Scientist: A proline sits in a helix at this site on a bacterial cyclase, with two tyrosines of a 94-residue minibinder resting against it.

The cyclase target is: MANYMIARASVQDFSEWKTGYDAHEPSRAAAGLTEKHVLQDVDDANMVTLIFEAEDLKRAEEFSNSDDLREAMQKAGVVGKPDTYFLKG

The starting binder is: SEGDRLIRVSRADLREMIELLERLRDSGGPSPFYPPYIERVIRAARAALAGDAEIALIDLKTIANIAMGYRLYGRPEDRPVGERLYALADAALS

Colleague: That proline is the target's P26. Whether a mutation strengthens or weakens binding is a computed prediction, as is every structure here, and no measurement confirms it.

Scientist: The binder's Y86, in helix 4, hydrogen-bonds to target K75. What does Y86E do?

Colleague: Predicted affinity rises sharply. E86 forms a salt bridge with K75, which probably outweighs its closeness to the negative target E71. Elsewhere, binder R71 pairs with E71 and binder M68 meets target D68. Binder N65 trades its hydrogen bond to target S27 and its packing on A23 for a bond to the A23 backbone, and binder I58 leaves target T19. This mutant becomes the parent sequence.

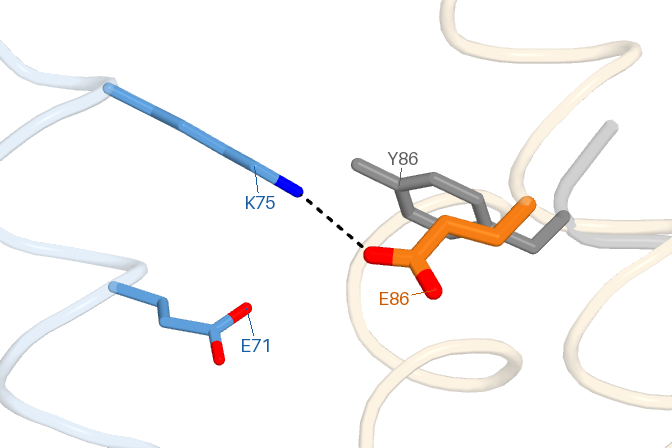
Y86E beside target E71 and K75, with the old side chain gray, the new one orange and target residues blue. Dashes in these pictures mark polar contacts in a single prediction; some don't hold up in repeat predictions, and the text doesn't count them.

Scientist: Binder Y37, in helix 2, hydrogen-bonds to target E25 and lies against E25, P26 and A29. How does Y37N fare?

Colleague: Predicted binding is far weaker, and the mutant has no reliable placement on the target. Asparagine is probably too small to replace the ring.

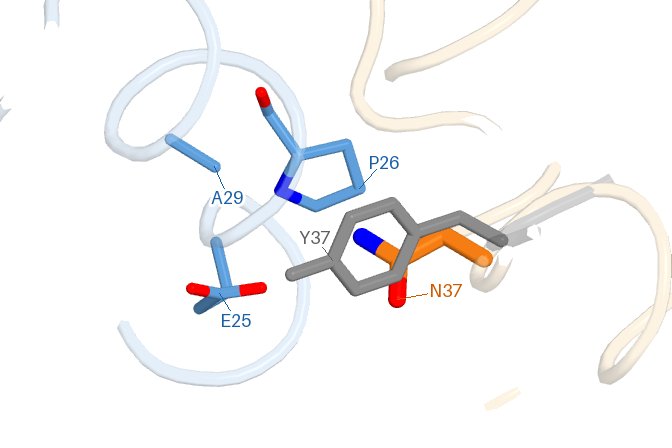
Y37N laid onto the parent's pose, with target E25, P26 and A29.

Scientist: And Y37Q, a longer amide in the same place?

Colleague: It is far inferior by the score, again with an uncertain pose. Both results suggest that this patch suits a broad ring that also carries a hydrogen-bonding group out to target E25.

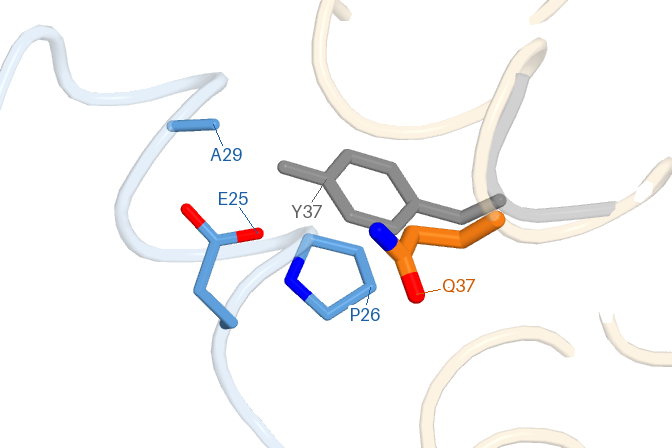
Y37Q laid onto the parent's pose, with target E25, P26 and A29.

Scientist: In binder helix 3, M68 rests on target D68 and E71. What about M68L?

Colleague: Predicted affinity is lower. Leucine touches the same two residues, while binder N65 shifts its hydrogen bonding from the target's A23 backbone to H24 and S27. The branched side chain may seat the helix differently from flexible methionine.

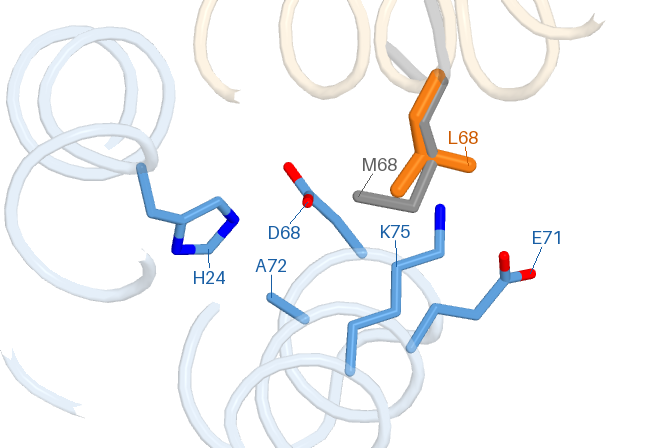
M68L among target H24, D68, E71, A72 and K75.

Scientist: K61, on the same binder helix, leans on target T19. What happens with K61D?

Colleague: Predicted affinity falls steeply. Aspartate touches target A23 instead, and binder S31 gains contact with target A30. The likely costs are the lost T19 packing and a negative charge facing an already acidic helix.

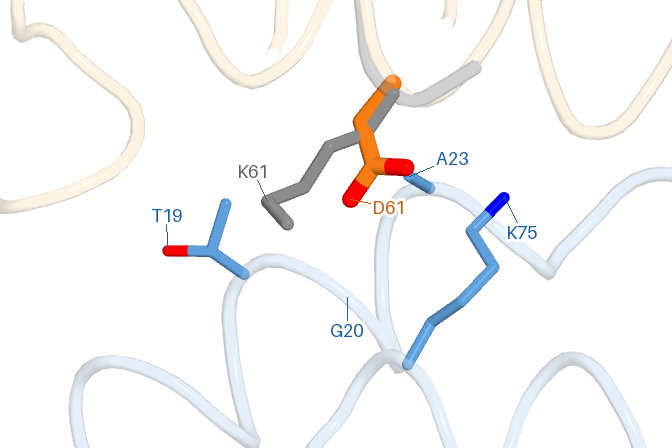
K61D with target T19, G20, A23 and K75.

Scientist: Binder N65, a turn along, bonds to the backbone of target A23 and touches H24. What does N65H change?

Colleague: Predicted affinity is about the same, so N65 stays. Histidine lies against target A23, H24 and A72, while binder I58 loses target D22. The added packing may offset the missing hydrogen bond.

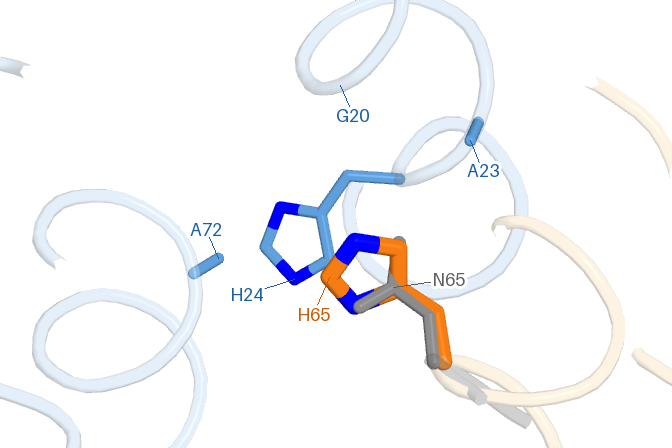
N65H with target G20, A23, H24 and A72.

Scientist: Binder R71, in helix 3, forms a salt bridge with target E71. How does R71H compare?

Colleague: Predicted binding is much weaker. Histidine makes no lasting target contact, probably because it is shorter and mostly uncharged. Binder E86 also loses its bridge to target K75, and binder F33 leaves target A29.

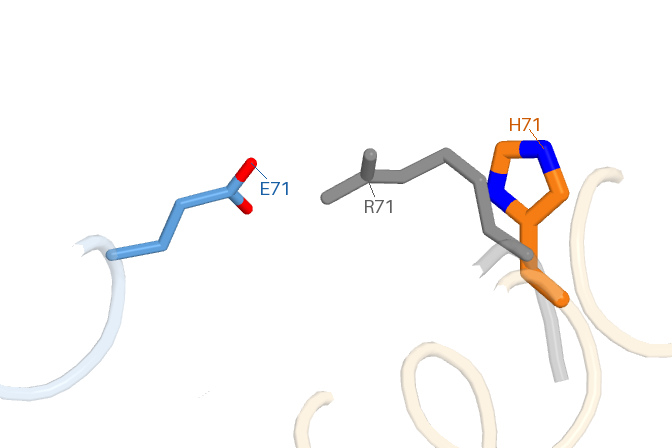
R71H beside target E71.

Scientist: Back at the binder lysine that touches target T19, what does K61Q give?

Colleague: Much lower predicted affinity. Glutamine hydrogen-bonds to the backbone of target G20 but gives up T19. It is neutral, so repulsion cannot explain both mutants here. Their shared loss of lysine's packing and positive charge is the likelier cause.

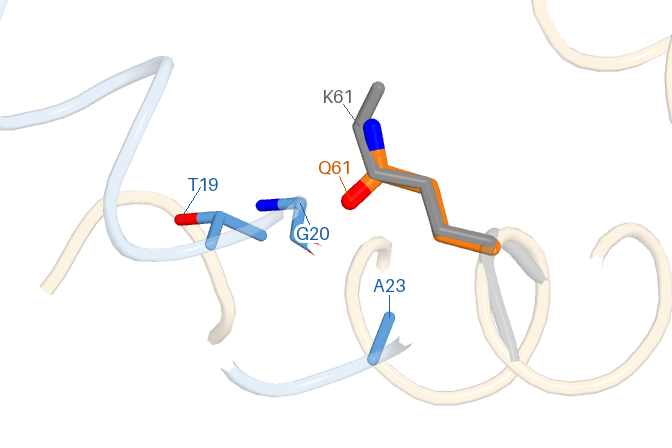
K61Q with target T19, G20 and A23.

Scientist: Binder L57, in helix 3, also sits against target T19. What about L57N?

Colleague: That mutant is far inferior by the score, and its position on the target is unresolved. A short polar side chain probably cannot cover the threonine's methyl group as leucine can.

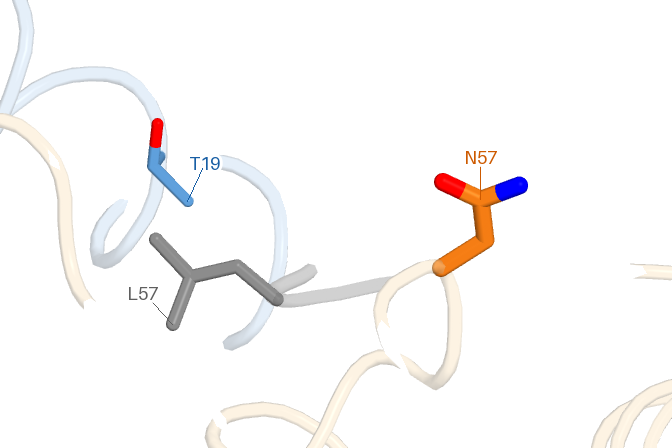
L57N laid onto the parent's pose, with target T19.

Scientist: And L57E, at that same contact?

Colleague: Predicted affinity falls, though less than with asparagine. Glutamate still reaches target T19, but binder T62 loses target A23. Its longer carbon chain may partly stand in for leucine, which stays.

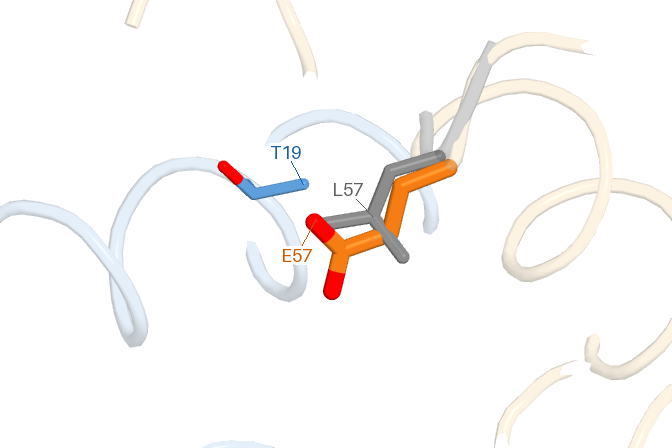
L57E beside target T19.

Scientist: R71L puts leucine where the binder pairs with target E71. What is the result?

Colleague: Predicted binding is far weaker. Leucine finds no stable partner, and binder T62, M68 and L72 lose their contacts with target A23, D68 and D67, respectively. The salt bridge may help hold this helix against the target.

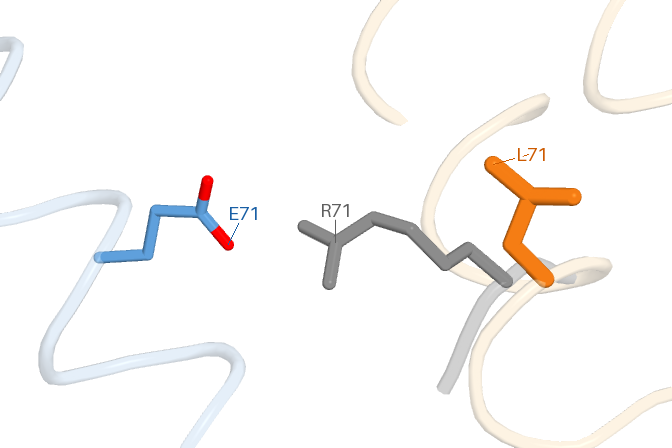
R71L beside target E71.

Scientist: What if that arginine becomes a polar amide, R71N?

Colleague: Predicted affinity is lower. Asparagine has no persistent target contact, and the bridge from binder E86 to target K75 goes too. All three replacements point to a need for arginine's reach and charge, though the contacts don't explain why this one costs less.

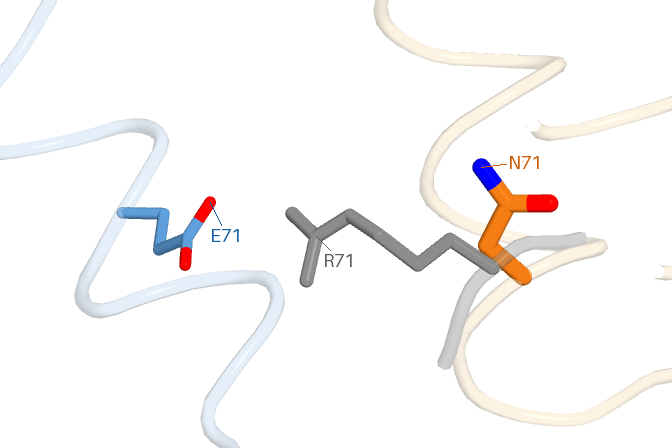
R71N beside target E71.

Scientist: Binder Y73, in helix 3, lies against target D68. How does Y73D do?

Colleague: Predicted affinity is higher, and this mutant, which also carries Y86E, becomes the parent sequence. The packing is gone and aspartate sits near the like charge of D68, which would normally be unfavorable. The contacts leave this gain unexplained.

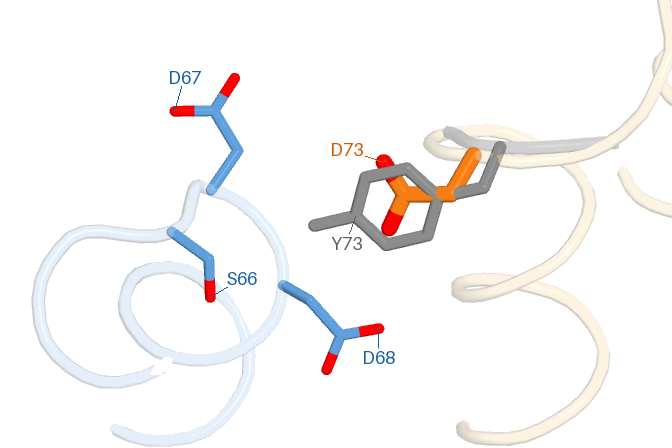
Y73D with target S66, D67 and D68.

Scientist: Its binder neighbor L72 touches target D67 and D68. What does L72I do?

Colleague: Predicted binding is essentially unchanged, and L72 is kept. Isoleucine touches the same pair, so either branching pattern seems to fit.

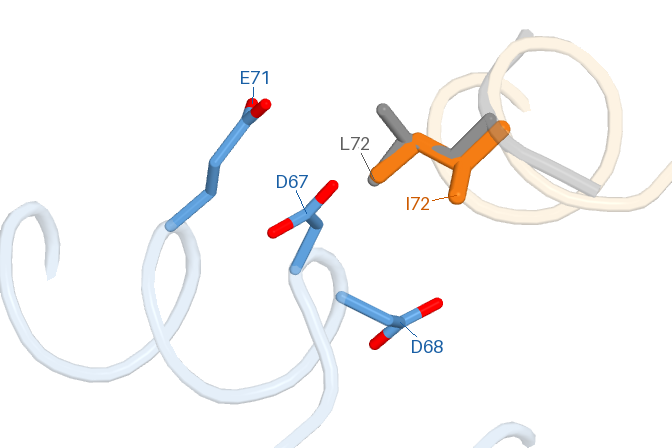
L72I with target D67, D68 and E71.

Scientist: F33, in a binder loop, rests on target A29 and A30. What about F33A?

Colleague: It is superior by the score and joins Y86E and Y73D in the parent sequence. Alanine keeps both contacts, which suggests that the two small target residues need no ring against them. Why the smaller residue does better is not clear from the contacts.

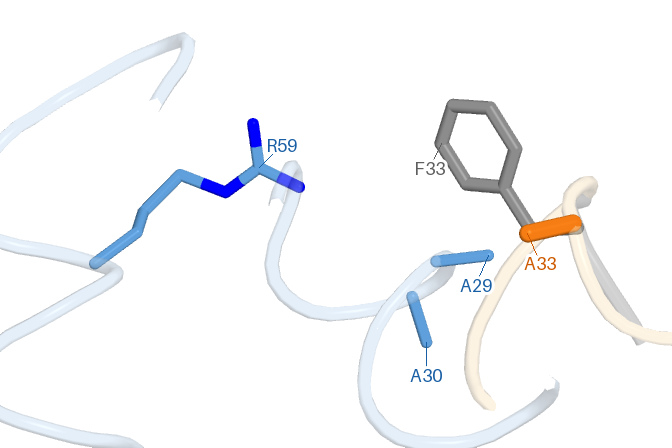
F33A with target A29, A30 and R59.

Scientist: Binder A56, in a strand, has no regular contact with the target. What follows from A56M?

Colleague: Predicted affinity holds about level, so alanine stays. Methionine makes no lasting contact either, probably because the position lies outside the interface.

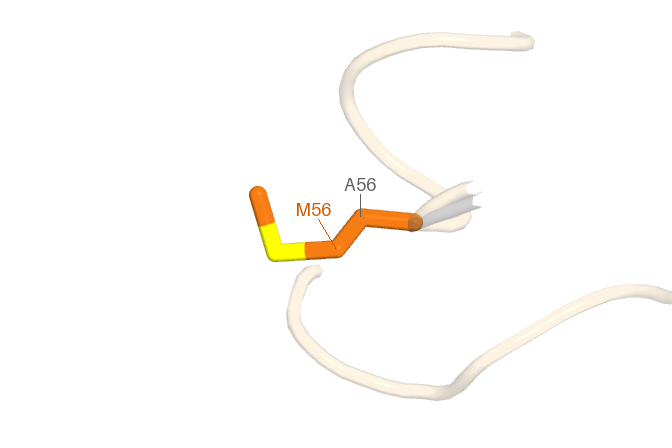
A56M, with no target residue close enough to be drawn.

Scientist: Binder T62, in helix 3, touches target A23 and P26. How does T62I fare?

Colleague: It is about even by the score and is not carried forward. Isoleucine keeps A23 but not P26, and binder Y37 loses target A29. Its greater hydrophobicity may make up for those losses.

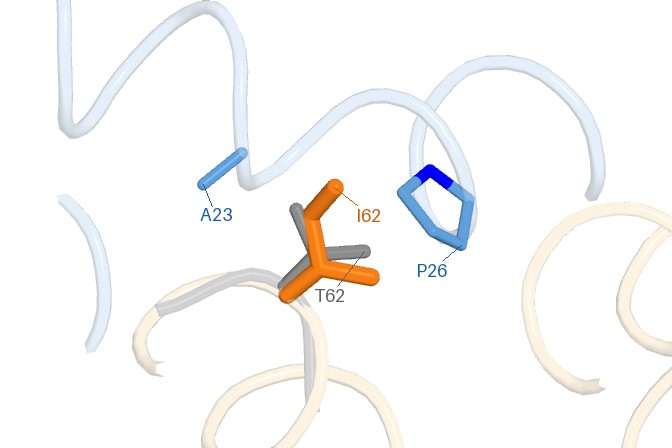
T62I with target A23 and P26.

Scientist: Which design is best overall?

Colleague: The one with Y86E, Y73D and F33A. Its predicted binding is far stronger than the starting binder's, and its interface is modelled with confidence.

Its sequence is: SEGDRLIRVSRADLREMIELLERLRDSGGPSPAYPPYIERVIRAARAALAGDAEIALIDLKTIANIAMGYRLDGRPEDRPVGERLEALADAALS

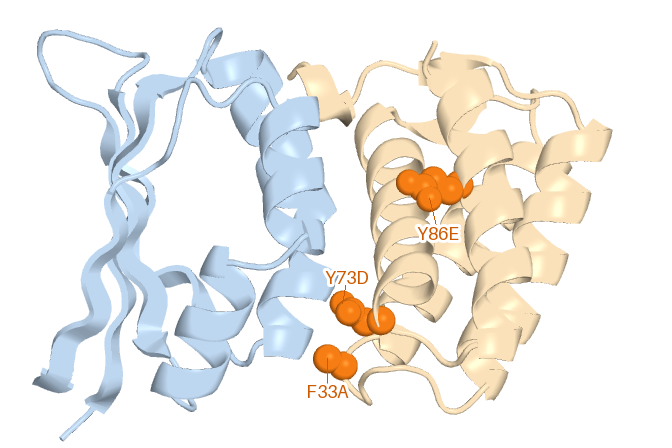
The final complex, with the target pale blue, the binder pale orange and the side chains changed by F33A, Y73D and Y86E as orange spheres.

Scientist: So what does this target want from a binder?

Colleague: The predictions favor two complementary charges: arginine at binder position 71 for target E71, and glutamate at 86 for target K75. They favor tyrosine at 37 to cover target E25, P26 and A29, leucine at 57 and lysine at 61 against target T19, and methionine over leucine at 68. Alanine at 33 and aspartate at 73 are preferred to the original aromatic residues, for reasons the contacts leave open. Binder positions 56, 62, 65 and 72 each tolerate the one alternative tried.

The changes to avoid are amides in place of the ring at 37, polar or acidic residues at 57, and shorter side chains without positive charge at 61 or 71.